# Designing an antibody Fv against a RusA family endodeoxyribonuclease

A surface that mixes charged and nonpolar groups poses a chemical problem: a binder must cover the nonpolar side chains while compensating the charged ones for any water it displaces. The site considered here, on a RusA family crossover junction endodeoxyribonuclease from Peptostreptococcaceae, combines a lysine-rich strand, a partly hydrophobic helical face and a loop with adjacent opposite charges. All structures are computed, and every effect on binding is a judgement from a predicted interface, not a measurement.

Target sequence: MRKVKFKIATPVVAKQRPRLGKNGHIYTPTETKVFEQICKLSYKDYYFDKEYIAVKIKFLFEVPKSYSNKKREEALKGNIRPTKADIDNYIKSVLDGLNGVAWSDDRYITAIMAEKVFAEKSEVIVEIENIA

Starting Fv: VH: DVQLQESGPSLVKPSQTLSLTCSVTGDSITFDPWSWIRKFPGNRLEYMGYVGYSGSTGYNPSLKSRISITRDTSKNQYYLDLNSVTTEDTATYYCANDVSGYWGQGTLVTVSA VL: DIVLTQSPATLSVTPGNSVSLSCRASQSIDYGLHWYQQKSHESPRLLIKYATIRESGIPSRFSGSGSGTDFTLSINSVETEDFGMYFCQQVLNPPYTFGGGTKLEIK

Modelled complex:
């Protein structure tokens, strides 16, 4: 049984739908491309080649500076959660960035868990574990 | 807060093994890659190697026959061993998590007869 | 190994003026470049990660740009505490090599 845990040390960018560009070509917005490249550059570990895997993702969002000290404490405890964007779009951007980098194909992801929480710093924590 | 602290000898004789310890607080070393980096006189930085989450290592090829990076997860420490040192290994040695931007304060190791 | 070439080697500037520091990679490293500041007797301080992302706590006068092989660190309105050494590091392929540095000094 092999487990990996690593950090993508940047705020997550939600996956945007591909857009139709000049000359009819389909393209991905620049922000999404940069985030996916950062995911690739963040991964320095075992390659899960055609292995059944479970993926756990924690999306950390910096507590807004406008929060009172009391509200900040509650946010850091997990009693207040980020609600700005749909979590499935965040999941997609991480999976697309790591596909072919951390694992051979995301079809082998058979379990996924994710959460959005407040933290001191905006980043993404990813765990990957093979399933025997 | 994450803090890294190098420890070990400040003076090593040629042909001996240089051994350093990095003690990490505020984060687990079983998370992210953890690196050793050195700075020579004249301000040249050299990436030496890392130990990853799974225990895998990656070493600078220029050091591959002499370097070993290990860890003890129960102590939250990781280690540098550099064999067969010469005076050209005199440098300030840093432990670092360069993904997150955390560096130790550095320790000067002098290799001299 | 990927070679990073920083230019100029020394950059003299009067406080209040703006400067740009260059780092060029021997092959494409995408956005895999970090910028560090190191003052005398201090550890390197991460300024910019992944070419363009300012690290938390770094003043907004610092910014990074570029991708591929050509990268720039810009400092708008240089302050006296900014003088020191600046290094780039590539983080795409091991060994994660550093540039030779640029010394920023008072004119």
């Amino acid at each position: 049984m092999r487990k990996v845990k690593f950090k993508i040390a940047t705020p997550v960018v939600a996956k945007q739908r591909p857009r139709l560009g000049k000359n009819g070509h389909i393209y991905t917005p620049t922000e999404t491309k940069v985030f996916e490249q950062i995911c690739k550059l963040s991964y320095k570990d075992y390659y899960f080649d055609k292995e059944y895997i479970a993926v756990k993702i924690k999306f950390l969002f910096e507590v807004p500076k406008s929060y009172s000290n009391k509200k900040r404490e509650e946010a850091l405890k997990g009693n207040i959660r980020p609600t700005k964007a749909d979590i499935d779009n965040y999941i997609k951007s991480v999976l697309d960035g790591l596909n072919g980098v951390a694992w051979s194909d995301d079809r082998y992801i058979t379990a996924i868990m994710a959460e959005k929480v407040f933290a001191e710093k905006s980043e993404v924590i990813v765990e990957i574990e093979n399933i025997a | 807060d994450v803090q890294l602290q190098e420890s070990g000898p400040s003076l090593v004789k040629p042909s001996q093994t240089l051994s350093l310890t990095c003690s990490v607080t505020g984060d687990s070393i079983t998370f992210d890659p953890w690196s050793w980096i050195r700075k020579f006189p004249g301000n040249r930085l050299e990436y030496m190697g890392y130990v990853g989450y799974s225990g895998s290592t990656g070493y600078n090829p220029s050091l591959k026959s002499r370097i070993s990076i290990t860890r003890d997860t129960s102590k939250n420490q990781y280690y540098l061993d550099l064999n067969s040192v010469t005076t050209e290994d005199t440098a300030t040695y840093y432990c670092a998590n360069d993904v997150s931007g955390y560096w130790g304060q550095g320790t000067l190791v002098t290799v001299s007869a | 190994d990927i070679v990073l070439t920083q230019s100029p080697a020394t950059l003299s500037v009067t406080p209040g003026n703006s400067v740009s520091l260059s780092c060029r990679a021997s092959q494409s490293i995408d956005y895999g470049l970090h910028w560090y500041q190191q003052k005398s007797h201090e550890s390197p301080r991460l300024l910019i990660k992944y070419a363009t992302i300012r690290e938390s706590g770094i003043p907004s006068r610092f910014s990074g740009s570029g991708s591929g092989t050509d990268f720039t660190l810009s400092i708008n309105s240089v302050e006296t505490e900014d003088f020191g050494m600046y290094f780039c590091q590539q983080v795409l392929n091991p060994p994660y090599t550093f540039g030779g540095g640029t010394k920023l000094e008072i004119k």

Numbering is sequential along each chain. Binder residues are marked heavy or light, and each design is compared with the parent sequence, the best obtained up to that point.

## 1. Light D30->Y

Light D30, in CDR-L1, grazes target Q37 and K40. Predicted binding after D30->Y is weaker, and the mutation is discarded. The complex has no reliable pose, so it is unclear whether the lost charge or the added bulk matters.

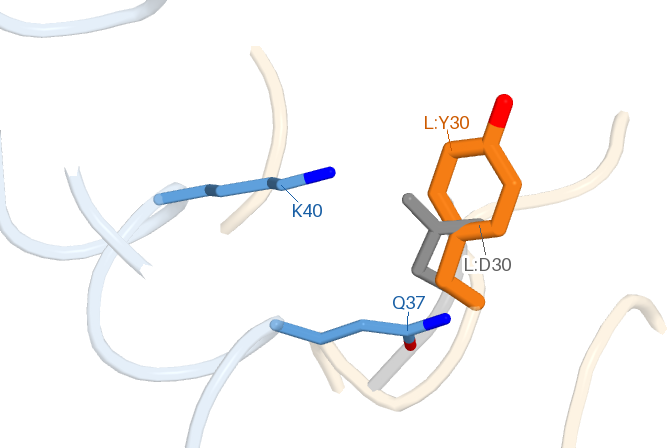
Light D30->Y beside target Q37 and K40, with the old side chain gray, the new one orange and target residues blue. In every panel, a dashed line is a polar contact in that particular model; only those that persist from model to model count as bonds in the text.

## 2. Heavy S54->T / light K49->M / light S56->T

Heavy S54, in CDR-H2, hydrogen-bonds to target D45. Light framework residue K49 bonds to the backbone of target A9, and light S56, in CDR-L2, lies at the fringe of target K121. Together the mutations compromise predicted affinity and are dropped. No dependable pose emerges. Methionine cannot replace lysine as a hydrogen-bond donor, but its share of the loss is unknown.

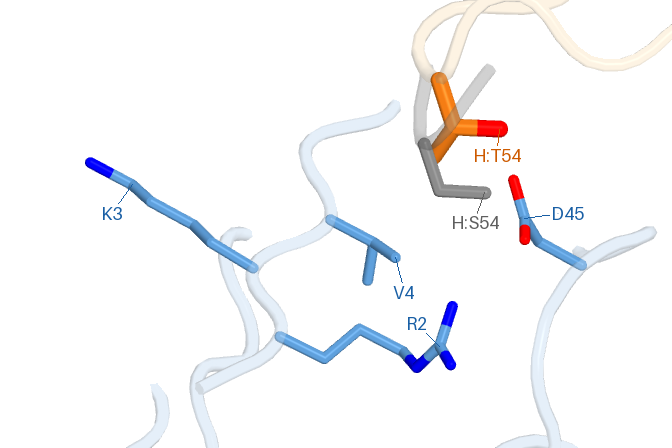
Heavy S54->T with target R2, K3, V4 and D45.

## 3. Heavy F31->L

Heavy F31, in CDR-H1, rests against target K5, F6, K7 and I125. Introducing F31->L is expected to leave binding essentially intact, and the parent stands. Leucine reaches only target K5, and heavy D32 trades its backbone bond to target K7 for packing. Meanwhile heavy S56 bonds to target D45 and heavy D98 pairs with target K44. The ring appears dispensable, perhaps because these polar contacts compensate.

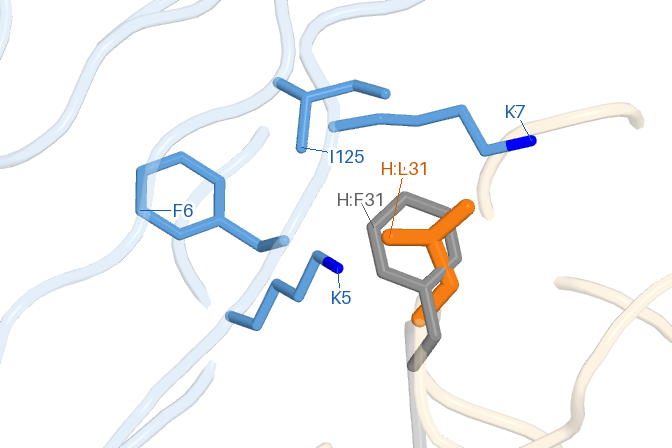
Heavy F31->L with target K5, F6, K7 and I125.

## 4. Light E55->A

Light E55, in CDR-L2, forms a salt bridge with target K121. E55->A has no net effect on predicted binding and is not retained. Alanine makes no lasting contact, although heavy D32, S56 and D98 gain contacts elsewhere. The bridge may be worth little, as is common for ion pairs that compete with water.

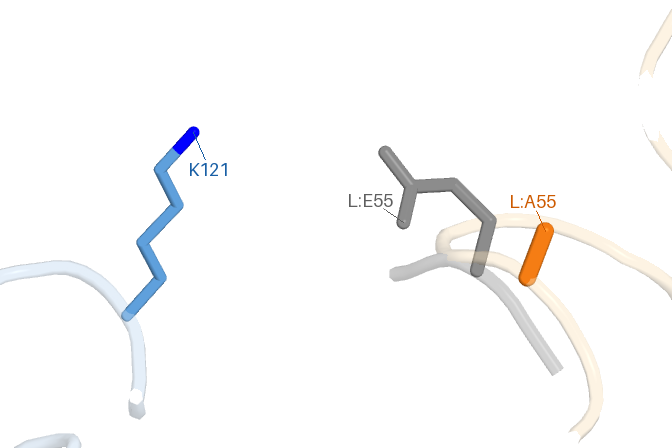
Light E55->A with target K121.

## 5. Heavy V99->F / light G32->L / light Y96->M

Heavy V99, in CDR-H3, skims target K7, A9 and K44. Light G32, in CDR-L1, just reaches target L41, and light Y96, in CDR-L3, lies against target K44. With these mutations, the binder is predicted to hold the target far less firmly, and the parent is kept. The pose is uncertain. Crowding by the two enlarged residues is plausible, as is loss of the tyrosine contact.

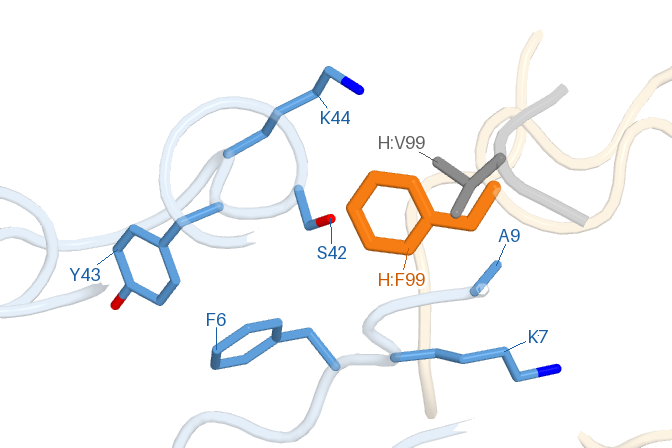
Heavy V99->F, laid onto the parent pose, with target K7, A9 and K44 among the residues drawn.

## 6. Light I53->V

Light I53, in CDR-L2, makes glancing contact with target T10 and I38. Predicted binding after I53->V is about the same, so isoleucine stays. Valine brushes the same residues, suggesting that the deleted carbon contributes little.

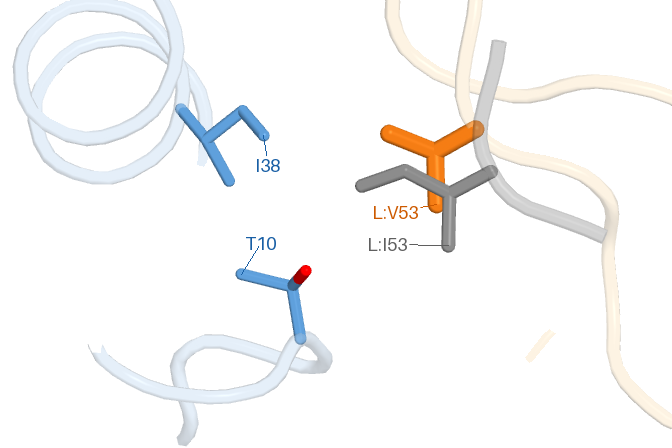
Light I53->V with target T10 and I38.

## 7. Heavy V99->L / light Y31->W / light E55->I

Heavy V99 borders target K7, A9 and K44, light Y31 in CDR-L1 covers target V34 and Q37, and light E55 pairs with target K121. The combination severely compromises predicted affinity and is set aside. No trustworthy pose is obtained. Since the salt bridge was expendable in design 4, added bulk is a likelier cause, though it cannot be assigned to one position.

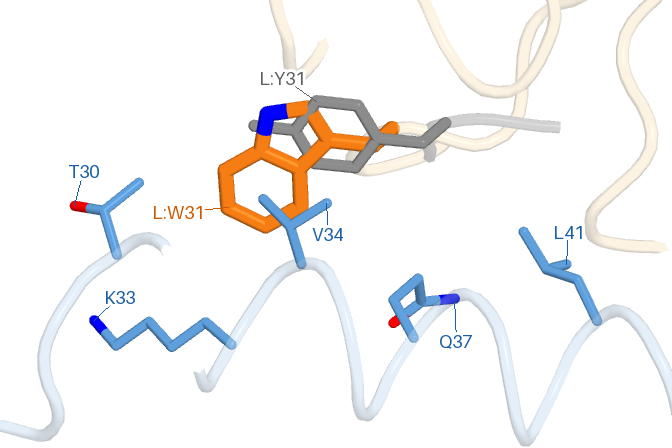
Light Y31->W with target T30, K33, V34, Q37 and L41.

## 8. Light L92->A

Light L92, in CDR-L3, packs against L41 on the target helix. Introducing L92->A is predicted to raise binding, and this design becomes the parent sequence. Alanine scarcely reaches target L41, while heavy D32 gains packing on target K7 and heavy S56 a bond to target D45. The smaller residue may let the Fv settle more comfortably, but those gains also appear in neutral designs 3 and 4, so they do not fully explain the result.

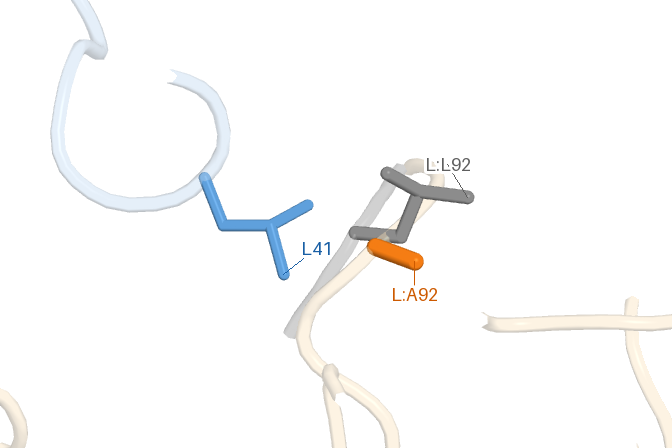
Light L92->A with target L41.

## 9. Light G32->R

Light G32 sits at the edge of target L41. The binder is changed by G32->R alone, and what follows is a large predicted impairment, so glycine remains. No pose is well defined. A long, charged side chain probably fits poorly beside this leucine, and lack of room would also be consistent with design 5.

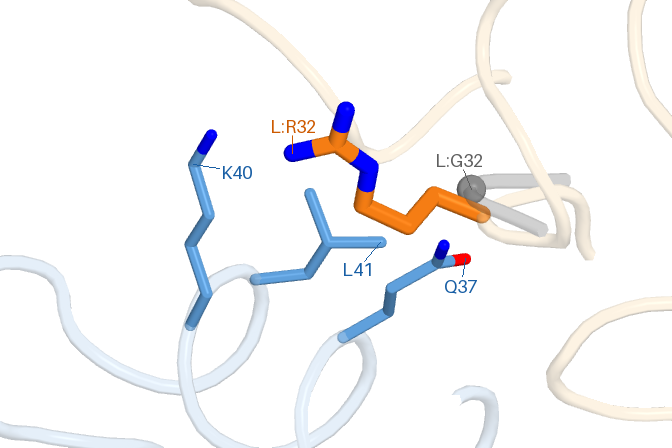
Light G32->R, laid onto the parent pose, with target Q37, K40 and L41.

## 10. Heavy S54->D

Heavy S54 bonds to target D45 through both backbone and side-chain interactions. With S54->D, the modelled binder holds the target less firmly, and the mutation is rejected. A carboxylate now sits near target D45, and the pose shifts. Heavy D32 loses its bonds to the backbone of target K5 and K7, and light K49 approaches the like charge of target K121. Replacing a donor with a repelling acid probably drives this rearrangement.

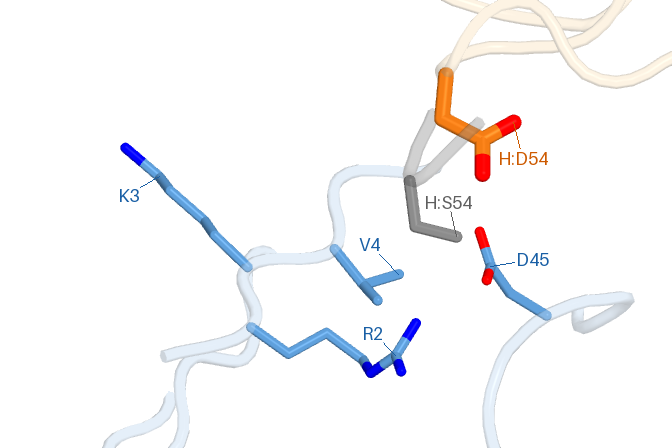
Heavy S54->D with target R2, K3, V4 and D45.

## 11. Heavy G52->T

Heavy G52, in CDR-H2, has only marginal contact with target D45. Predicted binding after G52->T is stronger, and the mutation joins light L92->A in the parent sequence. Threonine packs against target K44 and D45 and hydrogen-bonds to the latter. It seems to fill vacant space with a donor suited to the carboxylate, outweighing the loss of backbone bonds from heavy D32 to target K5 and from heavy Y53 to target D45.

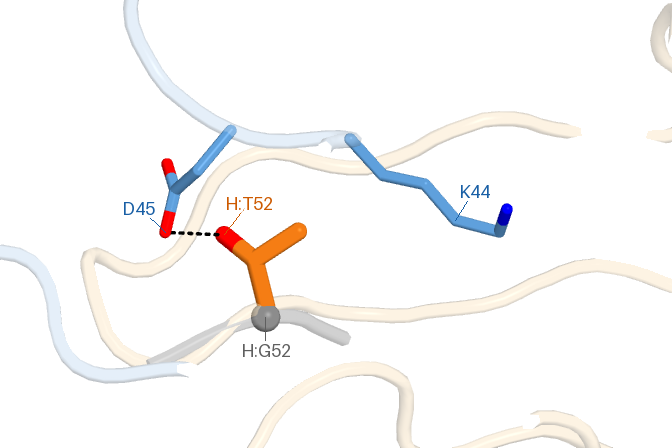
Heavy G52->T with target K44 and D45.

## 12. Heavy F31->T / Y53->S / S100->G

Heavy F31 now covers target K5, F6 and K7, heavy Y53 in CDR-H2 lies along target K3, V4 and K5, and heavy S100 in CDR-H3 grazes target K7. The mutations boost predicted affinity, and all three are carried forward.

Heavy T31 and S53 both pack on target K5, and the serine also bonds to that residue's backbone and to target D45. Heavy G100 has no persistent contact. Heavy D98 pairs with target K44, which heavy P33 releases, and heavy V99 packs on target A9. Small polar residues may suit this charged strand better than rings do, although no single mutation can be credited.

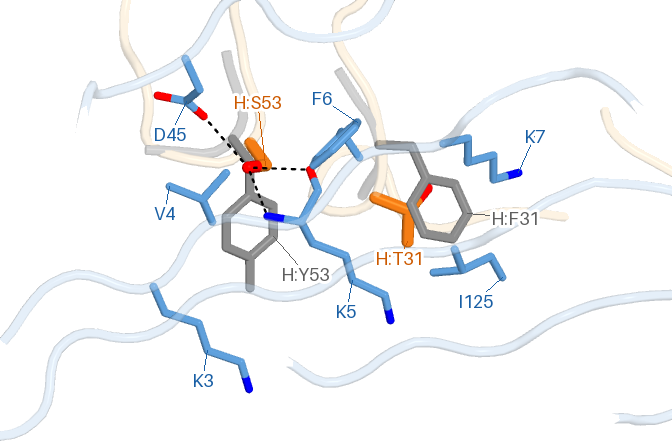
Heavy Y53->S / F31->T with target K3 to K7, D45 and I125.

## 13. Light D30->Y

In the current parent, light D30 packs against target Q37 and hydrogen-bonds to it. Introducing D30->Y is expected to leave binding about intact, and it is not adopted. Tyrosine only brushes target Q37. The same mutation was unfavorable in design 1, so its cost appears to depend on the surrounding interface.

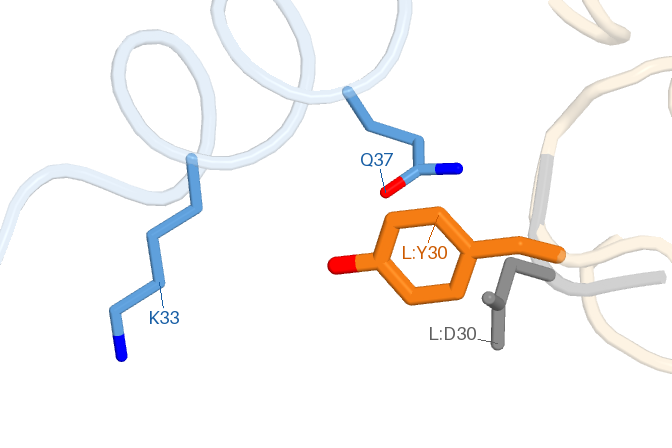
Light D30->Y with target K33 and Q37.

## 14. Light Y31->E / G32->I / K49->T

Light Y31 covers target V34 and Q37, light G32 borders target L41, and light K49 bonds to the backbone of target A9. The predicted result of these mutations is severe impairment, and none is kept. Glutamate barely reaches target V34, and threonine makes no stable contact. Isoleucine packs on target Q37 and L41, but light Y50 loses its contact with that leucine. The new packing probably displaces a useful contact while two others are weakened or removed.

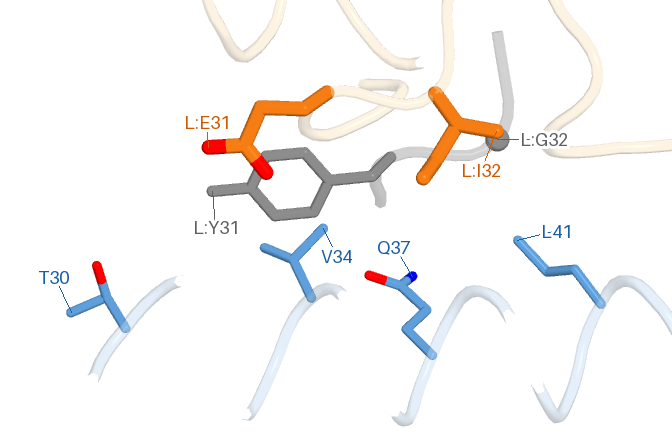
Light Y31->E / G32->I with target T30, V34, Q37 and L41.

## 15. Heavy T31->Y / T52->G / S53->Y

Heavy T31 and S53 touch target K5, heavy T52 packs on target K44 and D45, and both CDR-H2 residues bond to that aspartate. With these mutations, the binder is predicted to hold the target less firmly, so the parent stands. The tyrosines spread over target K3 to K7 and I125, but glycine gives up the threonine's contacts, and heavy D27 loses a salt bridge to target K7. Broader aromatic coverage apparently does not repay these losses, and undoing design 11 may itself account for much of the decline.

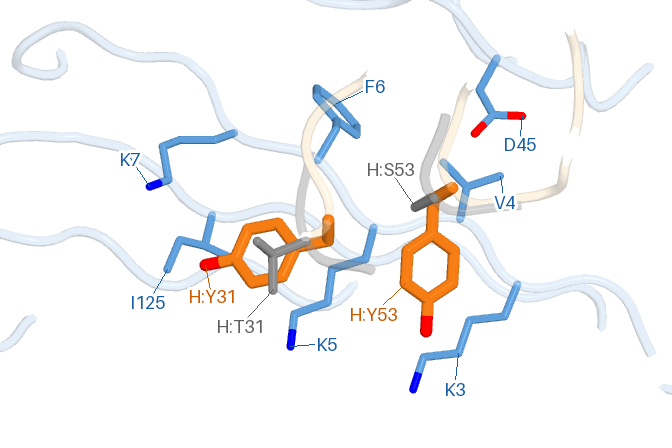
Heavy S53->Y / T31->Y with target K3 to K7, D45 and I125.

## 16. Heavy T31->D

Heavy T31 rests against target K5. Predicted binding after T31->D is about the same, and threonine is retained. Aspartate keeps the packing and adds a salt bridge to target K5, while heavy D32 loses its bond to the backbone of target K7. The two changes may cancel.

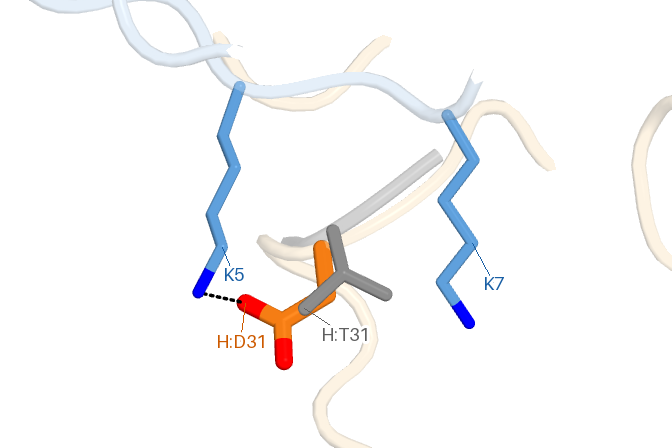
Heavy T31->D with target K5 and K7.

## 17. Light Y31->D

Light Y31 lies against target V34 and Q37. The Y31->D mutation compromises predicted affinity and is discarded. Aspartate only skims target V34, Q37 and L41. The heavy chain gains some contacts, but heavy S53 and S56 lose their bonds to target D45. A short acid is probably a poor substitute for a ring on this partly nonpolar helix.

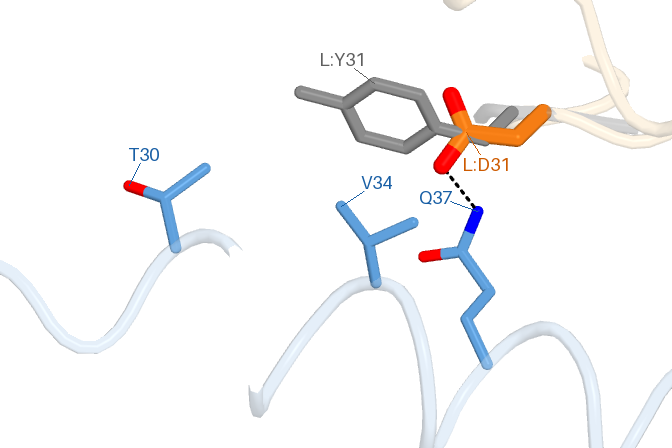
Light Y31->D with target T30, V34 and Q37.

## The final design and the requirements of the site

The best sequence overall is design 12, which carries heavy F31->T / G52->T / Y53->S / S100->G and light L92->A. Its interface is modelled with confidence, and its predicted binding is far stronger than that of the starting Fv.

Final Fv: VH: DVQLQESGPSLVKPSQTLSLTCSVTGDSITTDPWSWIRKFPGNRLEYMGYVTSSGSTGYNPSLKSRISITRDTSKNQYYLDLNSVTTEDTATYYCANDVGGYWGQGTLVTVSA VL: DIVLTQSPATLSVTPGNSVSLSCRASQSIDYGLHWYQQKSHESPRLLIKYATIRESGIPSRFSGSGSGTDFTLSINSVETEDFGMYFCQQVANPPYTFGGGTKLEIK

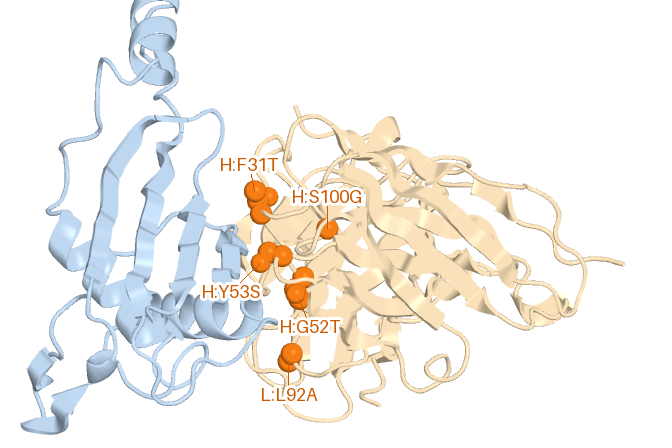
The final complex, with the target pale blue, the binder pale orange and the side chains that differ from the start as orange spheres.

Around target D45, the predictions favor small hydroxyl-bearing residues: threonine at heavy 52 and serines at heavy 53, 54 and 56. The neighboring target K44 is met by the acid of heavy D98 and the rings of heavy Y50 and light Y96. Along the target strand, heavy S53 and D32 bond to the backbone, heavy D27 pairs with target K7, and heavy 31 tolerates varied side chains without needing a ring. Several of these contacts are never tested individually.

On the target helix, the favored arrangement places light Y31 against target V34 and Q37 and light Y50 against target I38 and L41, with glycine at light 32 and alanine at light 92. Light K49 bonds to the backbone of target A9, while the salt bridge from light E55 appears optional.

The predictions argue against an acid at heavy 54 or light 31 and against bulk at light 32. Enlarging heavy V99 or replacing light K49 is also suspect, although the evidence comes only from combined mutations. Overall, they favor compact hydrogen-bond donors at the target's charged loop, and aromatic packing with small neighbors on its helix.